The target is an MmcQ/YjbR family DNA-binding protein.

Target sequence: MDYENTRSYLLSQPEAIEDFPFGLDVAVMKIGGKMFATLTEKDGMASTNLKCDPHEALMLRDIFSAVKPGYHMNKSHWNTVVLDGSVPVGEIERMIDRSYALVVKNLRKAERWALEIRHGKAVLYR

Starting nanobody, numbered sequentially along the chain: QVQLVETGGGLVQPGGSLRLSCTASGFTDEINFMTWYRQAPGKQRELVAVIFVESGSTNYTDSVRGRFTISRDNTKNMVYLQMNSLKPEDTAVYYCNVDFGSSWGQGTQVTVSS

Predicted complex (target, then binder):
Amino acid sequence: MDYENTRSYLLSQPEAIEDFPFGLDVAVMKIGGKMFATLTEKDGMASTNLKCDPHEALMLRDIFSAVKPGYHMNKSHWNTVVLDGSVPVGEIERMIDRSYALVVKNLRKAERWALEIRHGKAVLYR
Amino acid sequence: QVQLVETGGGLVQPGGSLRLSCTASGFTDEINFMTWYRQAPGKQRELVAVIFVESGSTNYTDSVRGRFTISRDNTKNMVYLQMNSLKPEDTAVYYCNVDFGSSWGQGTQVTVSS
Repeated sequence: MDYENTRSYLLSQPEAIEDFPFGLDVAVMKIGGKMFATLTEKDGMASTNLKCDPHEALMLRDIFSAVKPGYHMNKSHWNTVVLDGSVPVGEIERMIDRSYALVVKNLRKAERWALEIRHGKAVLYR
Repeated sequence: QVQLVETGGGLVQPGGSLRLSCTASGFTDEINFMTWYRQAPGKQRELVAVIFVESGSTNYTDSVRGRFTISRDNTKNMVYLQMNSLKPEDTAVYYCNVDFGSSWGQGTQVTVSS
């Protein structure tokens, strides 16, 4: 999965917005004003930081060499996924869905409920 | 729910120094980034400095590099901006932020004039 397809999937999440707080080289994906992913490209290699359950994070790092402890992030709750083609597209999409869901679950109650009403729980918590 | 309170602004002459402070409260999750932004009259808010909580690494916009220093208290959700060699173009309202979020405080005014 390349940079552009990963960016498209990140932005396909309900009400996701993209921000560039460091300039054009780092995209920050937000839901409800909270970061659920970053997307970067350096020397032709893309990577994405994704929030993850701590147990699942360790398992994914053991399964995939391209999954590493979160770069500049809390290492218990964040992974870095190197987009070098070694991780199947379906696994990357699942990791994105789960990162988005974790952040939505931690939004303020009123904001979370409004999202659930607009989109449905099945769409938000894939 | 998230509350950000900026302090330490004031009126200072060119070449002077100020130290800004920010407290961040109301968080239920880990904090990954703490940042300072500024907004001059009639301009968009711009990023000034970032500190990465886990690594302690910092970065700065070019116009302040070498003059400003971002730091944090590791035991508290506090971030600081030490501003040295202040110039009139540094005049702005300064805001802190956490994890590039959409919550903002009232900011603190910094005015650099002779």

Nothing here was measured in a lab: the structures and all effects on binding are model predictions.

## Trial 1: D29R

D29R, in CDR1, made predicted affinity fall sharply. In the starting design, the first reference, Asp29 formed a salt bridge with the target's Lys51 and a hydrogen bond with its Asn106. The variant could not be placed reliably, but a positive arginine facing that lysine would probably turn attraction into repulsion.

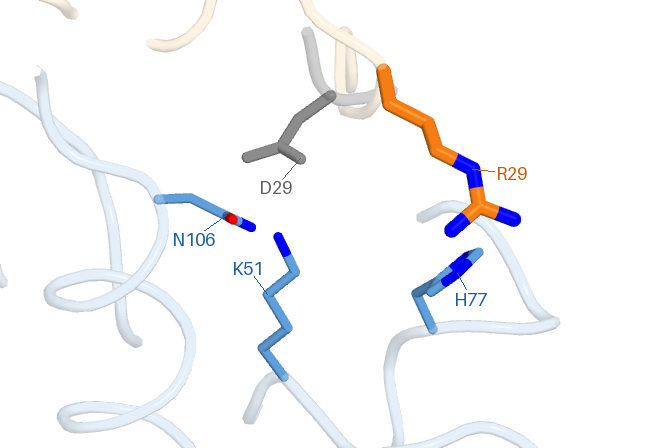
D29R laid onto the earlier pose, with the old side chain gray, the new one orange, and target Lys51, His77 and Asn106 blue. These views use one predicted model apiece and draw its polar contacts as dashes; the text counts only contacts that most of the models share.

## Trial 2: S55A

S55A, in CDR2, was predicted to be tolerated, with no real change. Ser55 only grazed the target's His72. Alanine made no lasting contact, while the binder's Glu54 gained a hydrogen bond to the backbone of target Lys75. The reference kept serine.

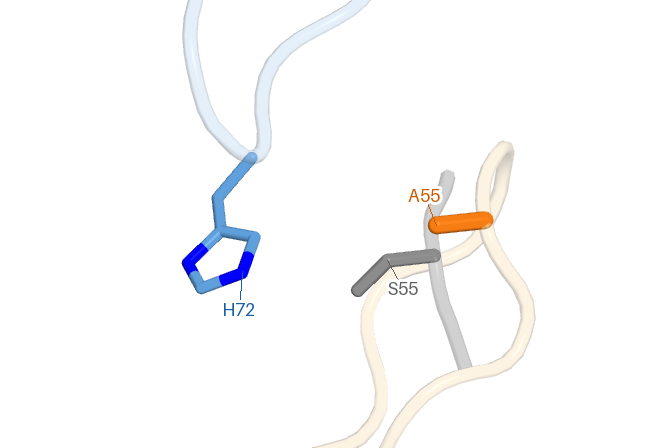
S55A beside target His72.

## Trial 3: S57G

S57G, also in CDR2, scored below the reference. Ser57 had brushed the target's His72, and glycine lost that touch. So faint a contact hardly explains the drop; glycine may have loosened the loop.

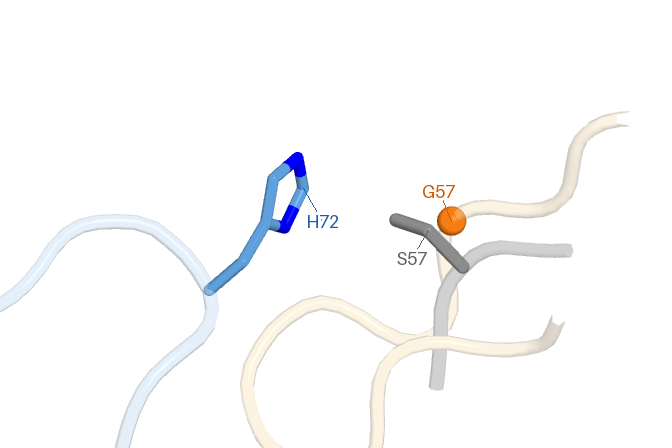
S57G beside target His72.

## Trial 4: D99E

D99E, in CDR3, was predicted to be severely damaging. Asp99 lay against the target's Met35, and the glutamate variant had no dependable binding mode. Since the charge was unchanged, the extra methylene may have been the problem.

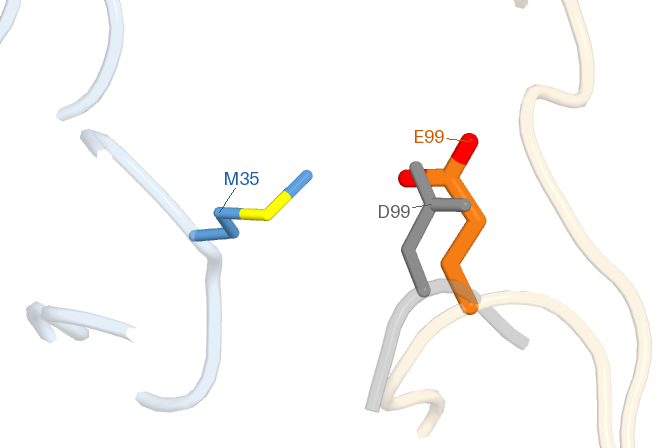
D99E beside target Met35.

## Trial 5: N32D

With N32D, in CDR1, the nanobody was predicted to bind much worse. Asn32 rested on the target's Met73 and hydrogen-bonded to the backbone of its Asn74. The variant's placement was uncertain, though a charge may be unwelcome where a neutral amide sat against methionine.

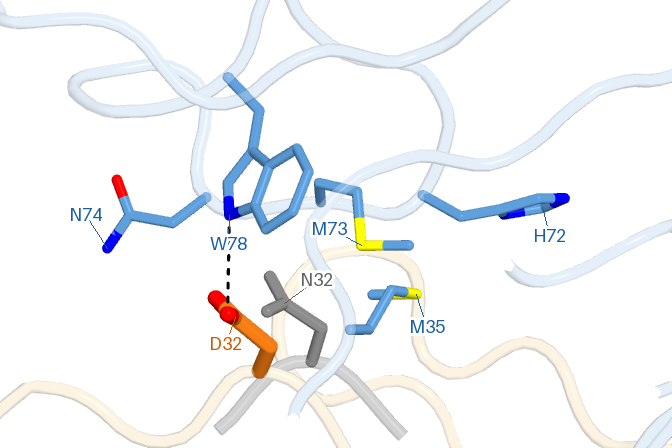
N32D with target Met35, Met73, Asn74 and Trp78.

## Trial 6: S102D

S102D, in CDR3, raised predicted affinity. Ser102 had made a backbone-to-backbone hydrogen bond with the target's Gly33. Aspartate stayed against Gly33 and formed a salt bridge with target Lys30, while the binder's Glu30 gained one with target Lys51. Better charge pairing likely explains the gain, and this design became the reference.

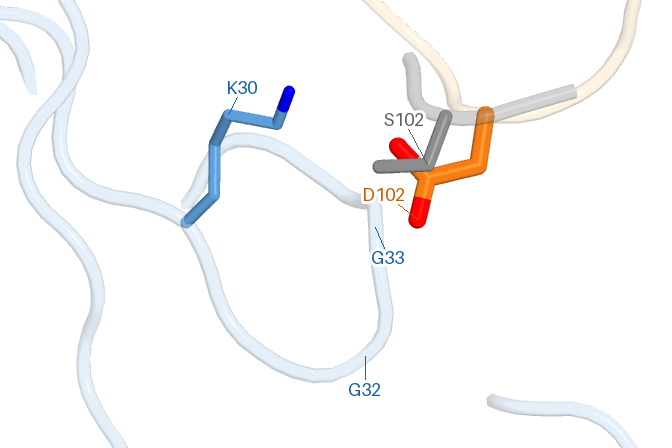
S102D with target Lys30, Gly32 and Gly33.

## Trial 7: N32D

N32D, now on the Asp102 background, again scored far below the reference. Aspartate kept asparagine's contacts and added a hydrogen bond to the target's Trp78, but the nanobody moved. The binder's Asp29 and Glu30 lost their salt bridges to target Lys51, and Asp29 lost its bond to target Asn106. New contacts with the target's Phe22 and His72 apparently could not compensate.

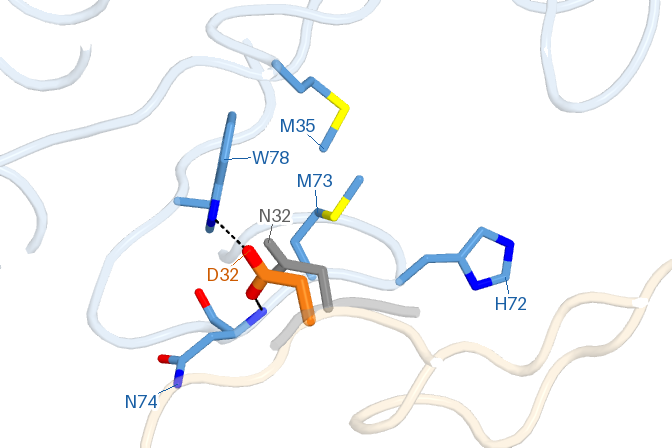
N32D on the Asp102 background, with target Met35, Met73, Asn74 and Trp78.

## Trial 8: D102Y

D102Y was predicted to impair binding. Aspartate's salt bridge to the target's Lys30 disappeared, and tyrosine lay instead against target Lys34 and Arg108, hydrogen-bonding to the latter's backbone. The nanobody settled differently, breaking CDR1's links to target Lys51 and Asn106. The lost charge pairs probably outweighed the new packing.

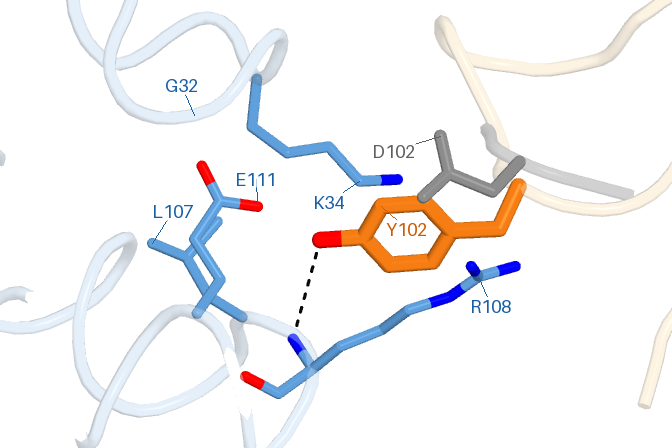
D102Y, with the old binder laid onto the new pose, near target Lys34 and Arg108.

## Trial 9: E54I

E54I, in CDR2, sent predicted affinity steeply down. Glu54 only skimmed the target's Met73, Asn74 and Lys75, and the isoleucine variant yielded no trustworthy complex. Those light contacts leave the size of the loss unexplained, although an acid should suit the nearby lysine better than a hydrocarbon does.

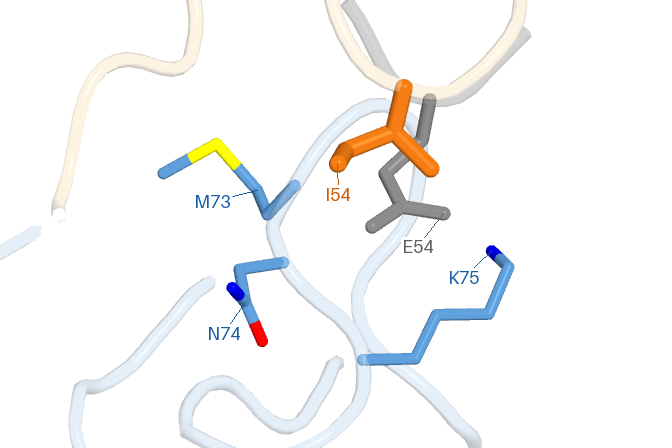
E54I with target Met73, Asn74 and Lys75.

## Trial 10: N32H

N32H was predicted to be highly damaging. No reliable arrangement emerged to replace asparagine's contacts with the target's Met73 and Asn74. With both aspartate and the bulkier histidine faring badly, the site seemed to favor a small, neutral amide.

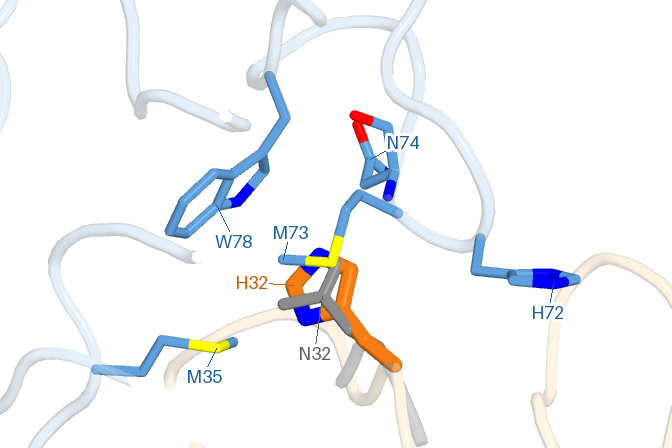
N32H with target Met35, Met73, Asn74 and Trp78.

## Trial 11: F100G

F100G, in CDR3, was predicted to improve binding. Phe100 had nestled against the target's Pro21, Phe22 and Val28. Glycine gave that up but kept the backbone hydrogen bond to target Lys30. The binder's Phe33 exchanged target Met73 for Phe22, and framework Tyr37 gained a hydrogen bond to the backbone of target Pro21. Removing the ring may have let these residues approach, and the substitution was carried forward.

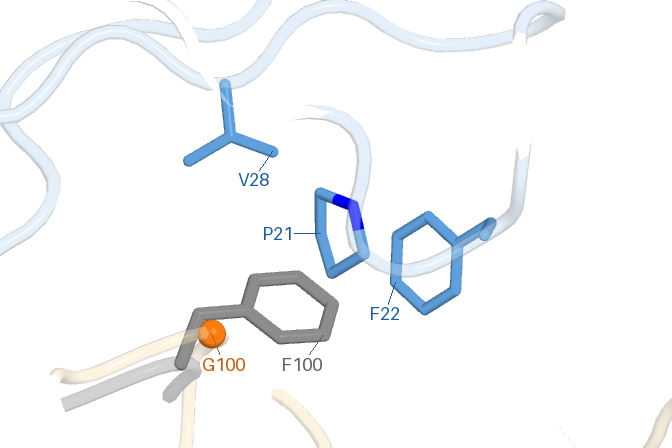
F100G with target Pro21, Phe22 and Val28.

## Trial 12: D102W

D102W scored far below the new reference. Tryptophan leaned on the target's Gly32 and Gly33 but lacked aspartate's salt bridge to Lys30 and its backbone hydrogen bond to Gly33. As with tyrosine, aromatic bulk seemed a poor trade for a well-placed charge.

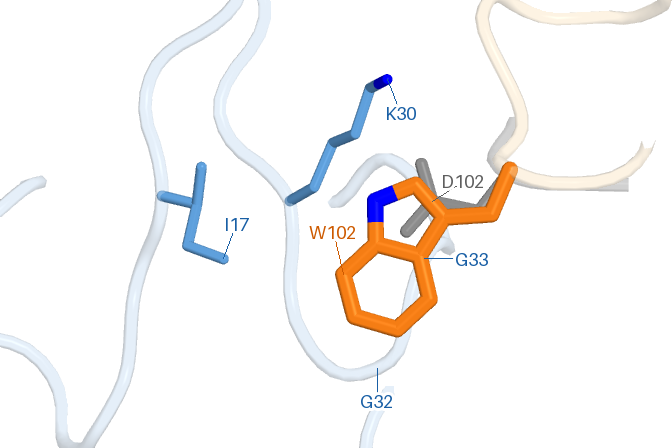
D102W with target Lys30, Gly32 and Gly33.

## Trial 13: D99K

For D99K, predicted affinity fell heavily. The model could not settle on a complex, so what replaced aspartate's contact with the target's Met35 is unknown. Lysine reverses the charge, but the glutamate result suggests that its length could also matter.

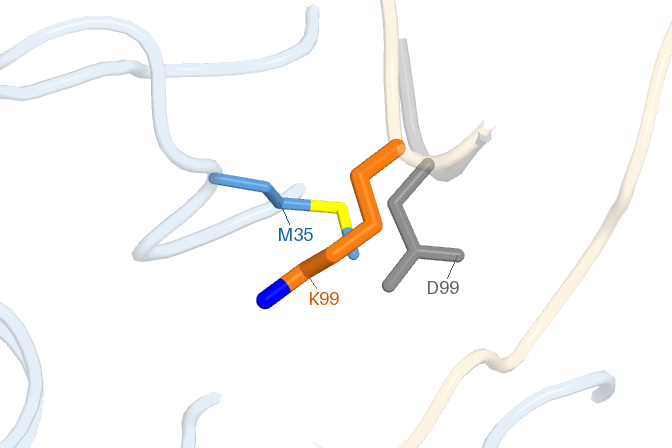
D99K laid onto the earlier pose, beside target Met35.

## Trial 14: F33L

F33L, in CDR1, was predicted to impair binding greatly. Phe33 touched both Phe22 and Met35 on the target, and the leucine variant was not docked with any certainty. Leucine is hydrophobic too, but may lack the reach and flat face to span those residues.

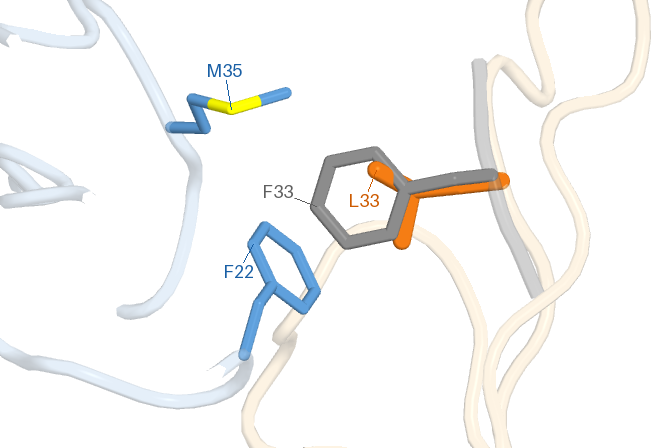
F33L with target Phe22 and Met35.

## Trial 15: F33M

The F33M variant was predicted to bind worse. Methionine kept the contacts with the target's Phe22 and Met35 and also reached Met73. However, the binder's Glu30 lost its salt bridge to target Lys51, Phe52 left target Phe22, and Asp102 came near the like-charged target Asp19. A flexible chain seemed to replace the ring only in part, though better than leucine had.

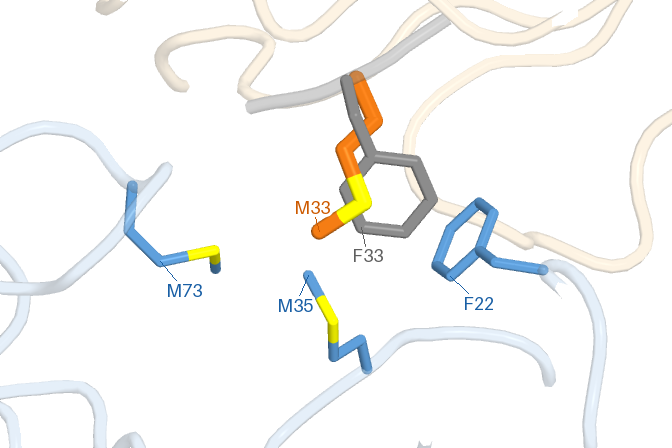
F33M with target Phe22, Met35 and Met73.

## Trial 16: D99W

D99W was predicted to be strongly damaging. A large ring might seem a good partner for the target's Met35, which aspartate touched, yet no convincing complex formed in the model. Tryptophan may simply have been too big.

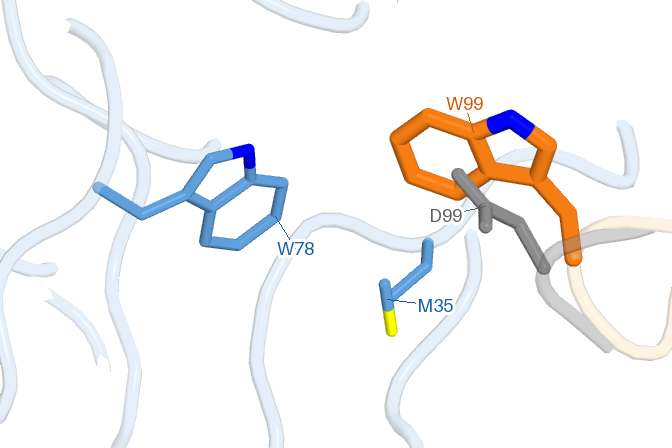
D99W with target Met35 and Trp78.

## Trial 17: G100D

G100D was predicted to be advantageous. Aspartate retained glycine's backbone hydrogen bond to the target's Lys30, added a salt bridge to the same lysine, and restored contact with target Pro21 and Val28. It also sat close to target Asp19, but the gains apparently outweighed that repulsion. This variant became the reference.

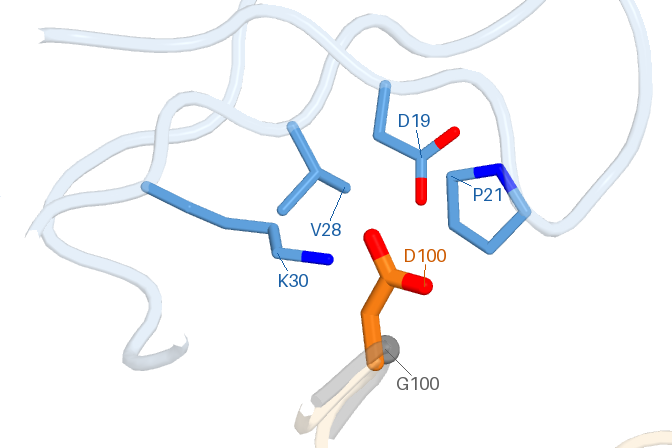
G100D with target Asp19, Pro21, Val28 and Lys30.

## Trial 18: D99I

D99I caused a large fall in predicted affinity. Where aspartate had met the target's Met35, isoleucine turned to its Pro21 and Phe22 and made a backbone hydrogen bond to its Lys30. The binder's Glu30 lost its salt bridge to target Lys51 and its packing against Trp78. Asp99's modest contact does not explain why every replacement fared so badly; it may help shape CDR3.

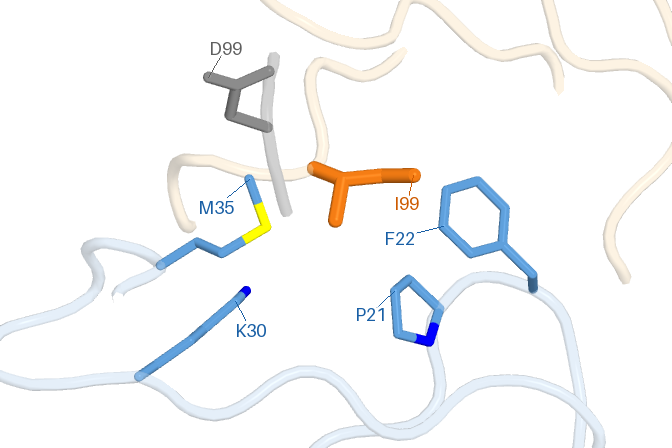
D99I with target Pro21, Phe22, Lys30 and Met35.

## Trial 19: G101Q

G101Q, in CDR3, scored level with the reference. Glycine had only grazed the target's Gly33, and glutamine did little more, skimming Gly33 and Lys34. The binder's Gln1 gained a hydrogen bond to target Arg108, with no evident net benefit. Glycine stayed.

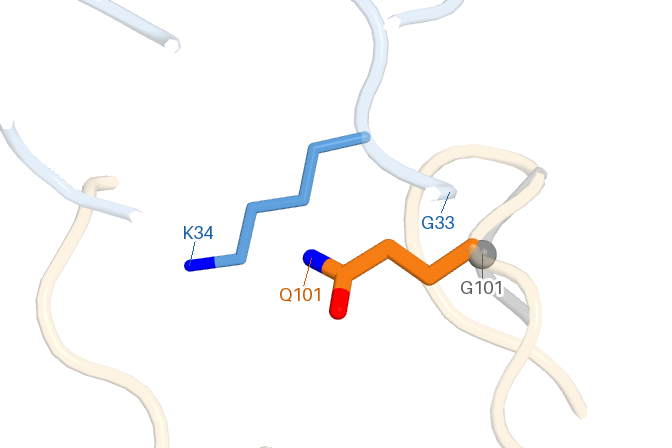
G101Q with target Gly33 and Lys34.

## The best design

The best design carried F100D/S102D, having reached Asp100 by way of glycine. It was predicted to bind far better than the start, with a confidently modelled interface.

Final sequence: QVQLVETGGGLVQPGGSLRLSCTASGFTDEINFMTWYRQAPGKQRELVAVIFVESGSTNYTDSVRGRFTISRDNTKNMVYLQMNSLKPEDTAVYYCNVDDGDSWGQGTQVTVSS

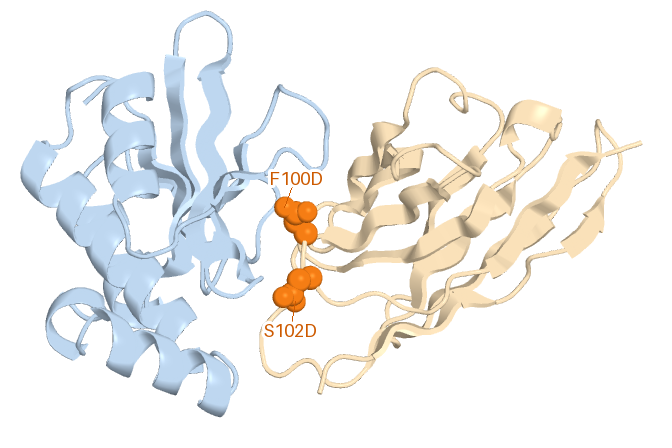
The final complex, with the target pale blue, the binder pale orange and the side chains that differ from the start as orange spheres.

## What this target wants

The predictions favor short acidic side chains facing the target's lysines. In the final model, the binder's Asp29 paired with target Lys34 and Lys51 and hydrogen-bonded to Asn106, Glu30 paired with Lys51 and hydrogen-bonded to Trp78, and Asp100 paired with Lys30. Aspartate was also preferred at binder position 102, although in that model it only rested against target Gly33.

The predictions also favor an aromatic ring at binder position 33, spanning target Phe22 and Met35, with the binder's Leu47, Val50 and Phe52 also gathered around Phe22. A neutral Asn32 suited the target's Met73 and the Asn74 backbone. The binder's Asp99, Glu54 and Ser57 are worth keeping despite their modest contacts, whereas positions 55 and 101 each tolerated the one change tried.

The predictions argue against a positive charge at binder position 29, large aromatics at 100 or 102, and even conservative changes at 32, 33 or 99. New contacts did not pay off when they came at the cost of CDR1's salt bridges to the target's Lys51.